The target was a KaiB domain-containing protein from an Acidobacteriota bacterium, and the binder was an antibody Fv, with residues numbered sequentially along each chain.

Target sequence: MLLRRILRLVHPRPAVGKTRIELVLYVSAASSHTATARRNCEALLARFDQRRVRFEVCDISRHPDRAESDGICFTPVLMKKRPLPRAYVIGDLSNTAALMDLLVSCGVDPLR

Starting design: VH: QVQLQESGAEVMKPGASVKISCKATGYTFTDYFMEWVKQRPGHGLEWIGEIDLSDDDTYYNEKFKGKATFTADTSSNTAYMQLSSLTSEDSAVYYCARDDGALDYWGQGTTLTVSS VL: DIELTQSPATLSVTPGDSVSLSCRASQSPFFPAHWYQQKSHESPRLLIKYTNQLESGIPSRFSGSGSGTDFTLSINSVETEDFGMYFCQQRYFQTITFGGGTKLEIK

In silico complex, binder last:
């Protein structure tokens, strides 16, 4: 609770009408890294206000057309679809720094 | 005093449409999401979807896509849910609820009865 | 898709008993649960938010706990006004799910 109060004083809340962050985690069912990537991503994102985060997991073996249209050459990869410009975090998200920066820069508040 | 006041009970025929209102008082309407929830006798609580009242962005439970449509009027602090193509399965109590991370305030419920 | 399984479906107790109600999420061990009370012919009322935070105005005999996918609502010394339905709820990003409920009734 105290950390949330301090963060609110230092990080101004977004203006009314600001779009939420939209994320797609691309995985392959054949990859041993799929469960790790999903777990790491959910663990981090669960610490933030989920009303401001749209999150989906896309299995490229079931949806190869989406992977191609979104320019996905590797899995696992997390794509920030919105707000523009698009950004990508390659790998299993064991390093959370890039995703943390994206969440904060888009005004997504920590829960706790 | 935060209050959510819903419109009165409705009796409708199959195939009709109905629009339920939820008027909010005692807080800044556009700072919150509004959730809509269905409750049939013997069937707990079922989430229909939500509207972000800051920009009218909506998200629906897949089960209710094509059935429910959310709108809002910020000048009257009123959220609306329209239910289309009514059947007997739509007979239920419908709640609006304010979302502040959890659903902290609820309307009194609108009873909808669909009968031929 | 997150499913919330509440148990037991019905819990019969005498006023003054202490009870625990269970809610289990089918997946994803990182998300909190919220608890609501619904008395007969009333709207749901928020009791506990974010697993263990007592909502303002709710009696201190109510408490919440949980870890992973297992959540518990506890009522110390049940009072006659506590009988009714109890629902857990979780948000998984855009999706809200309610548990099936536990009926707390007088023995």

All structures and binding effects described here were computed, and none was checked by experiment.

The starting design sat against a mostly helical stretch of the target and the strand following it. VL Phe30 and Phe31 lay along the helix around target Glu42, which took hydrogen bonds from VL Ser28 and Tyr92. VL Phe93 rested on target Leu45, Gln50, Val53 and Phe55. The VH side met a group of target arginines, with salt bridges from VH Asp52 to Arg20 and Arg52, from VH Asp57 to Arg20 and Arg54, and from VH Asp99 to Arg51. This design was the first baseline, and each step tested one mutation against the best design so far.

The first step, VH Asp55Leu in CDR-H2, left predicted binding unchanged. The aspartate had no steady partner, whereas the leucine packed on target Lys18. Meanwhile VH Asp52 lost its salt bridge to target Arg20, so gain and loss may have cancelled. The mutation was not kept.

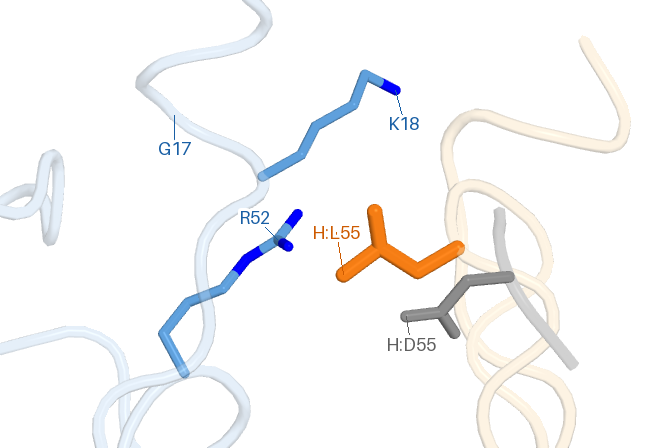
VH Asp55Leu with target Gly17, Lys18 and Arg52, showing the old side chain in gray, the new one in orange and the target's residues in blue. The close-ups each come from a single predicted structure, whose polar contacts are dashed; the text goes by what most predictions agree on, which may be fewer bonds.

With VH Tyr59Trp, also in CDR-H2, computed binding stayed about level. The larger ring reached target Arg54, where tyrosine had made no lasting contact. Aromatic rings can pair well with arginine, but this contact brought no clear benefit, and the baseline stood.

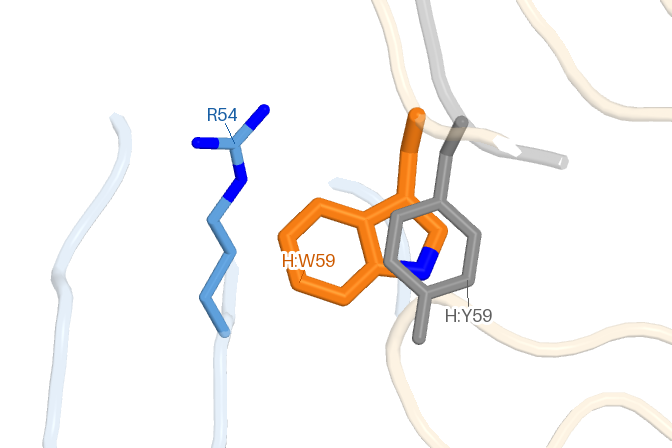
VH Tyr59Trp beside target Arg54.

VL Phe93Ser, in CDR-L3, was predicted to bind more weakly. Serine kept the backbone hydrogen bond to target Gln50, still touched Phe55 and added a hydrogen bond to its backbone, but no longer packed on Leu45, Gln50 or Val53. New contacts from VH Ser54 and VL Gln94 apparently could not make up for uncovering this largely hydrophobic patch, and phenylalanine stayed.

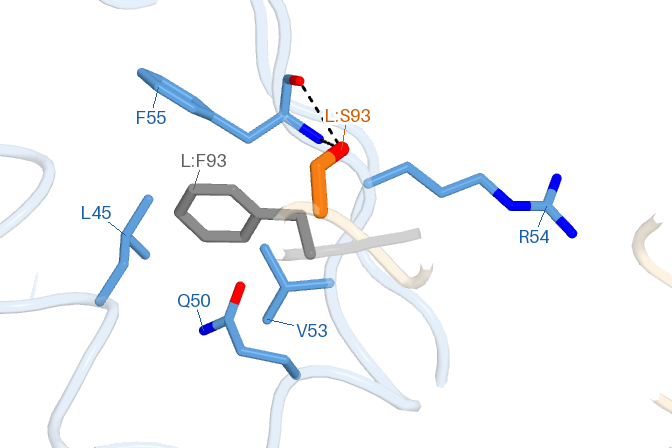
VL Phe93Ser with target Leu45, Gln50, Val53, Arg54 and Phe55.

Computed binding went down sharply with VL Arg91Leu, in the same loop. Leucine packed on target Gln50 and Arg51 as arginine had, but the pose shifted. Although VL Gln94 gained contact with Arg51, VH Asp99 lost its backbone hydrogen bond to that residue, VL Phe31 left target Glu42, and VL Tyr50 in CDR-L2 left target Leu111. The long, charged arginine, which was retained, may have helped hold the Fv in its orientation.

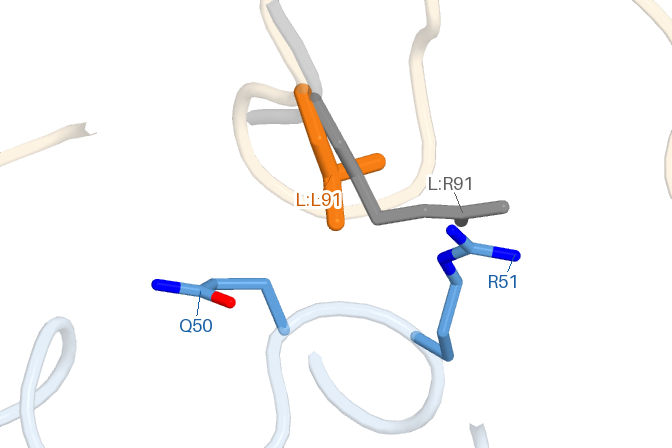
VL Arg91Leu with target Gln50 and Arg51, the old binder superimposed on the new pose.

VH Gly101Gln, in CDR-H3, was computed to be neutral. Glycine had only grazed target Arg51, and glutamine extended that faint contact to Asp49, Leu111 and Arg112 without settling on any. Packing of VL Phe31 on target Glu42 and of VL Gln94 on target Arg54 was lost. The baseline did not change.

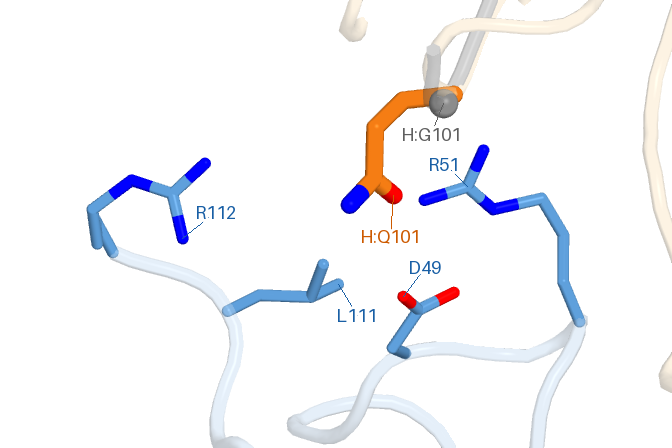
VH Gly101Gln with target Asp49, Arg51, Leu111 and Arg112.

Predicted binding was essentially the same after VL Gln53Ala, in CDR-L2. Neither side chain engaged the target consistently, so shortening this one probably removed nothing useful. The mutation was set aside.

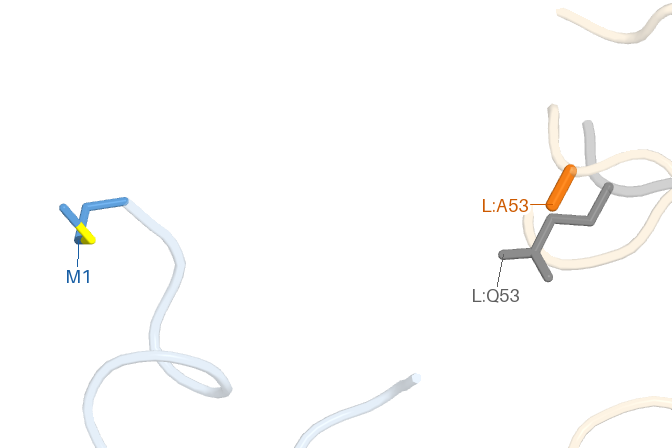
VL Gln53Ala with target Met1.

The next step, VL Phe93Tyr, reduced predicted binding. The ring still packed on target Leu45, Gln50, Val53 and Phe55, but the backbone hydrogen bond to Gln50 disappeared, and VL Ser28 and Phe31 lost their contacts with target Glu42. The added hydroxyl may have been hard to accommodate in a snug, nonpolar site, disturbing its neighbors. Phenylalanine remained.

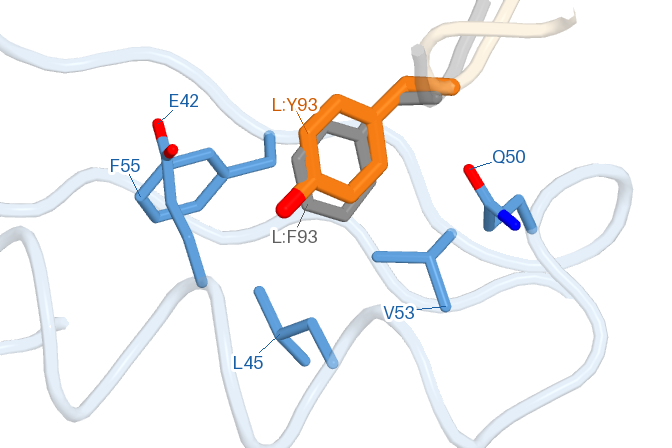
VL Phe93Tyr with target Glu42, Leu45, Gln50, Val53 and Phe55.

VH Tyr59Phe made no appreciable difference to computed binding. Neither ring held a steady contact with the target, suggesting that the hydroxyl contributed little here. The starting design was still the baseline.

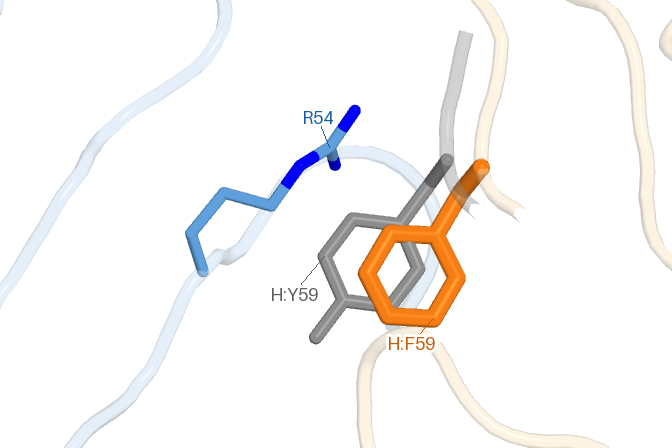
VH Tyr59Phe beside target Arg54.

VL Phe93Asp was computed to be strongly unfavorable. No reliable pose emerged, so its contacts could not be read. Burying a charge against target Leu45, Val53 and Phe55 would be costly, and as with serine and tyrosine, greater polarity seemed to suit this site poorly. The mutation was discarded.

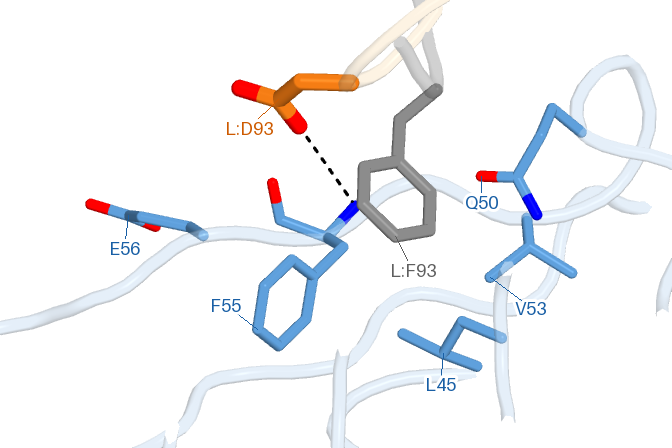
VL Phe93Asp with target Leu45, Gln50, Val53, Phe55 and Glu56.

VH Asp52Phe, in CDR-H2, was predicted to bind more tightly. It gave up the salt bridges to target Arg20 and Arg52 for a ring that only brushed Lys18. Around it, however, VH Glu50 formed a salt bridge with Arg20, VH Thr58 made a backbone hydrogen bond to target Arg54, and VL Gln94 hydrogen bonded to the backbone of target Phe55. The benefit probably came from this rearrangement more than from the ring's own contact, a reminder that a salt bridge can be dispensable when another acid is available. This design became the baseline.

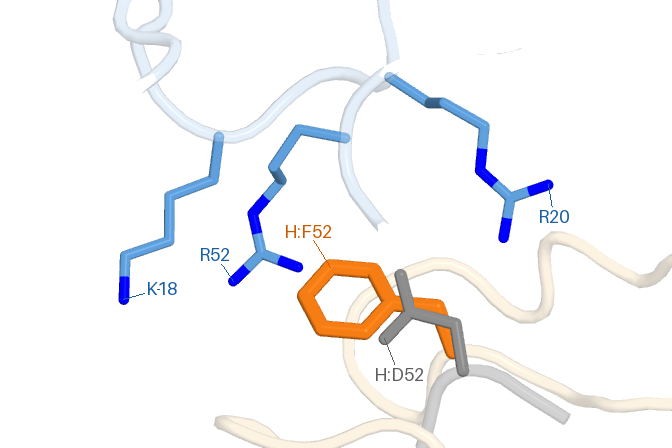
VH Asp52Phe with target Lys18, Arg20 and Arg52.

On that background, VH Asp31Glu in CDR-H1 left computed binding where it was. The longer acid found no steady partner on the target, just as the shorter one had found none, and it was not adopted.

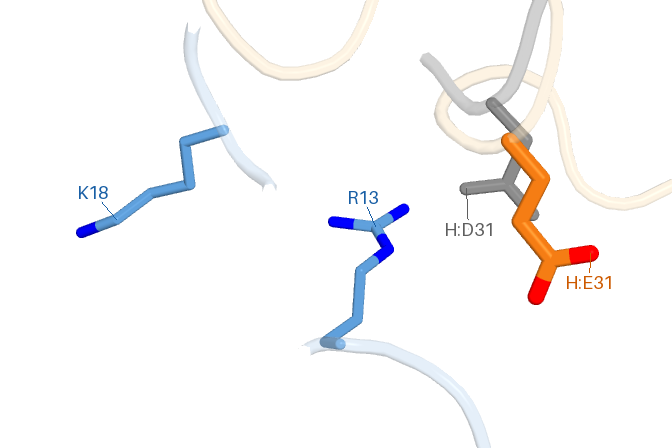
VH Asp31Glu with target Arg13 and Lys18.

Predicted binding was reduced by VL Phe30Leu, in CDR-L1. Phenylalanine had spanned target Arg39, Glu42 and Ala43, while leucine reached only Ala43. VH Phe52 now packed on target Lys18, but a broad, flat ring seemed necessary to cover the helix surface, and VL Phe30 was kept.

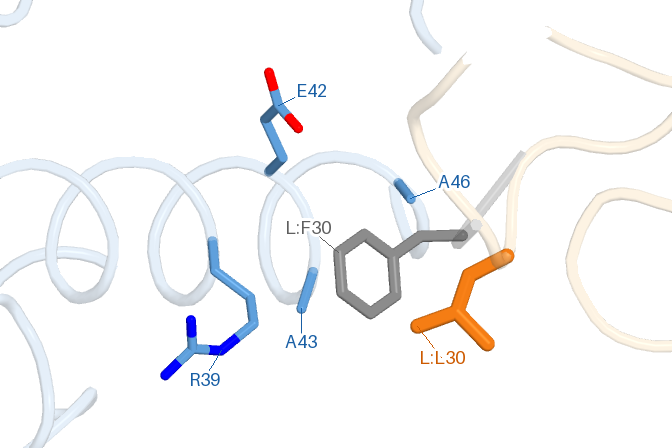
VL Phe30Leu with target Arg39, Glu42, Ala43 and Ala46.

For VH Phe52Leu, predicted binding was unchanged. Leucine packed on target Lys18, which phenylalanine had touched only lightly. Their similar showing suggested that the earlier gain came from replacing aspartate with a nonpolar side chain, aromatic or not. The baseline kept phenylalanine.

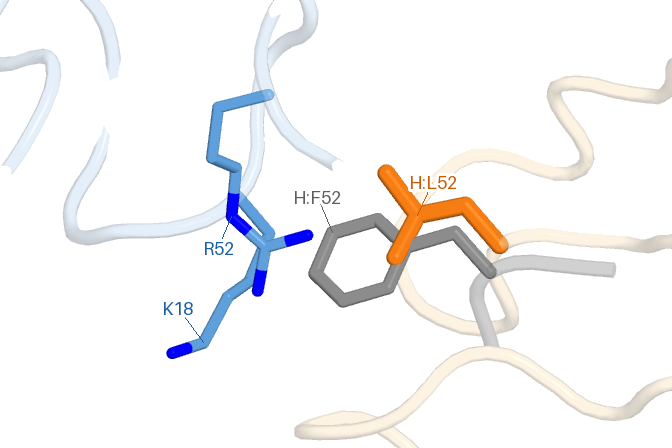
VH Phe52Leu with target Lys18 and Arg52.

VH Asp31Phe was computed to be neither favorable nor unfavorable. The ring made glancing contact with target Val16, where aspartate had no stable partner. As with glutamate, the position seemed too peripheral to matter, and the mutation was dropped.

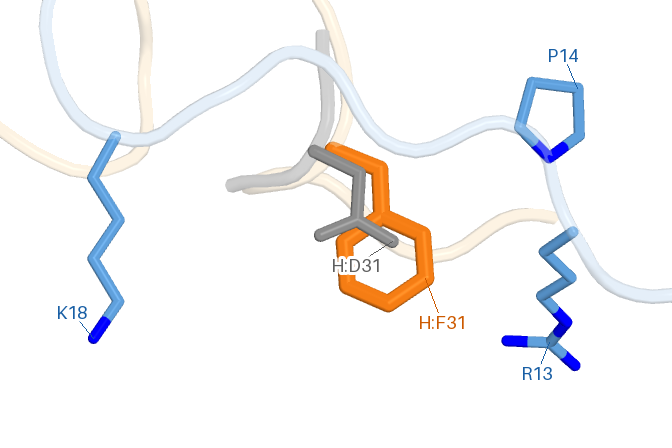
VH Asp31Phe with target Arg13, Pro14 and Lys18.

Computed binding went up with VH Tyr59Ser. In this baseline tyrosine just grazed target Arg20 and Arg54, and serine did the same. The only new contact brought VL Arg91 close to the like-charged Arg20, so the contacts did not explain the gain. Removing a bulky ring may have given the target arginines room, which would fit the lack of benefit from tryptophan and phenylalanine, though those were tested before VH Asp52Phe. The mutation joined the baseline.

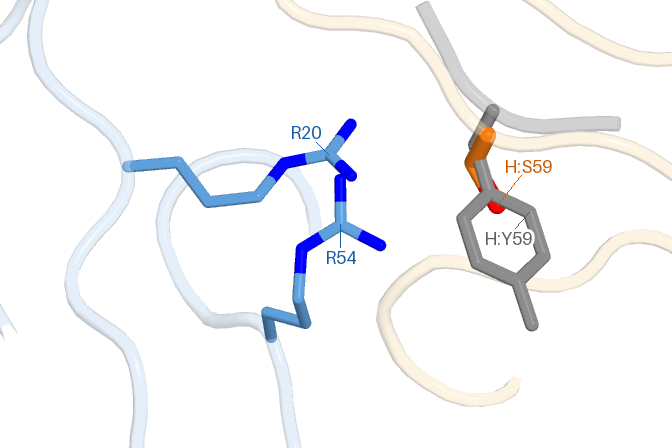
VH Tyr59Ser with target Arg20 and Arg54.

VH Asp99Tyr, in CDR-H3, was predicted to bind much more weakly. Tyrosine packed on target Arg51, but both the salt bridge and the backbone hydrogen bond to that residue were gone. VL Phe31 also lost target Glu42 and VL Tyr50 lost target Leu111, while new hydrogen bonds from VH Ser59 to target Arg20 and Arg54 did not compensate. Unlike at VH position 52, no other acid took over, which may explain the cost. Aspartate was retained.

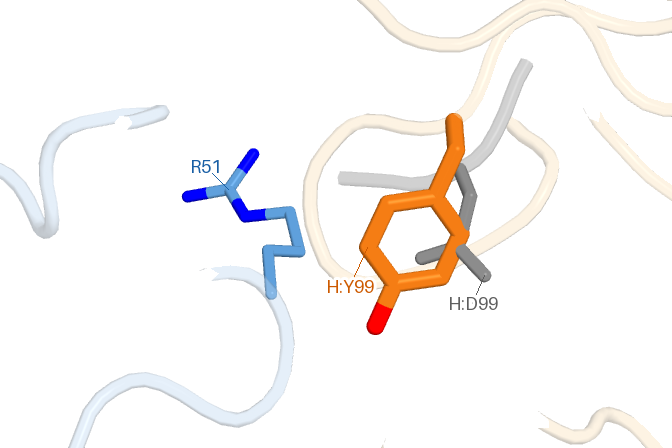
VH Asp99Tyr beside target Arg51.

The best design overall carried VH Asp52Phe and VH Tyr59Ser, with VL unaltered. It was predicted to bind much more tightly than the starting design, and its interface was modeled with confidence.

Final design: VH: QVQLQESGAEVMKPGASVKISCKATGYTFTDYFMEWVKQRPGHGLEWIGEIFLSDDDTSYNEKFKGKATFTADTSSNTAYMQLSSLTSEDSAVYYCARDDGALDYWGQGTTLTVSS VL: DIELTQSPATLSVTPGDSVSLSCRASQSPFFPAHWYQQKSHESPRLLIKYTNQLESGIPSRFSGSGSGTDFTLSINSVETEDFGMYFCQQRYFQTITFGGGTKLEIK

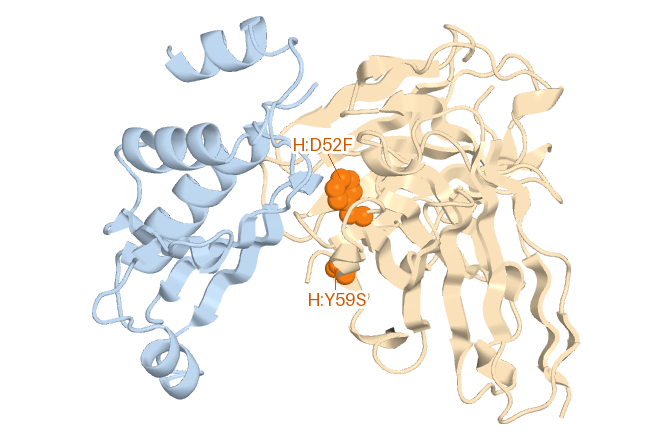
The whole final complex, with the target in pale blue, the binder in pale orange and the side chains that differ from the start as orange spheres.

For this target, the predictions favored phenylalanine at VL 93 on the Leu45, Val53 and Phe55 patch, and a broad ring at VL 30 across Arg39, Glu42 and Ala43. They favored keeping VH Asp99 paired with target Arg51, and VL Arg91 beside Gln50 and Arg51. In CDR-H2 they preferred a nonpolar side chain at VH 52 and a small serine at VH 59, leaving VH Glu50 and Asp57 to pair with target Arg20 and, for Asp57, Arg54. The mutations tried at VH 31, 55 and 101 and at VL 53 made little predicted difference. The changes to avoid, by these predictions, were polar or charged groups at VL 93, leucine at VL 30 or 91, and trading the acid at VH 99 for a ring.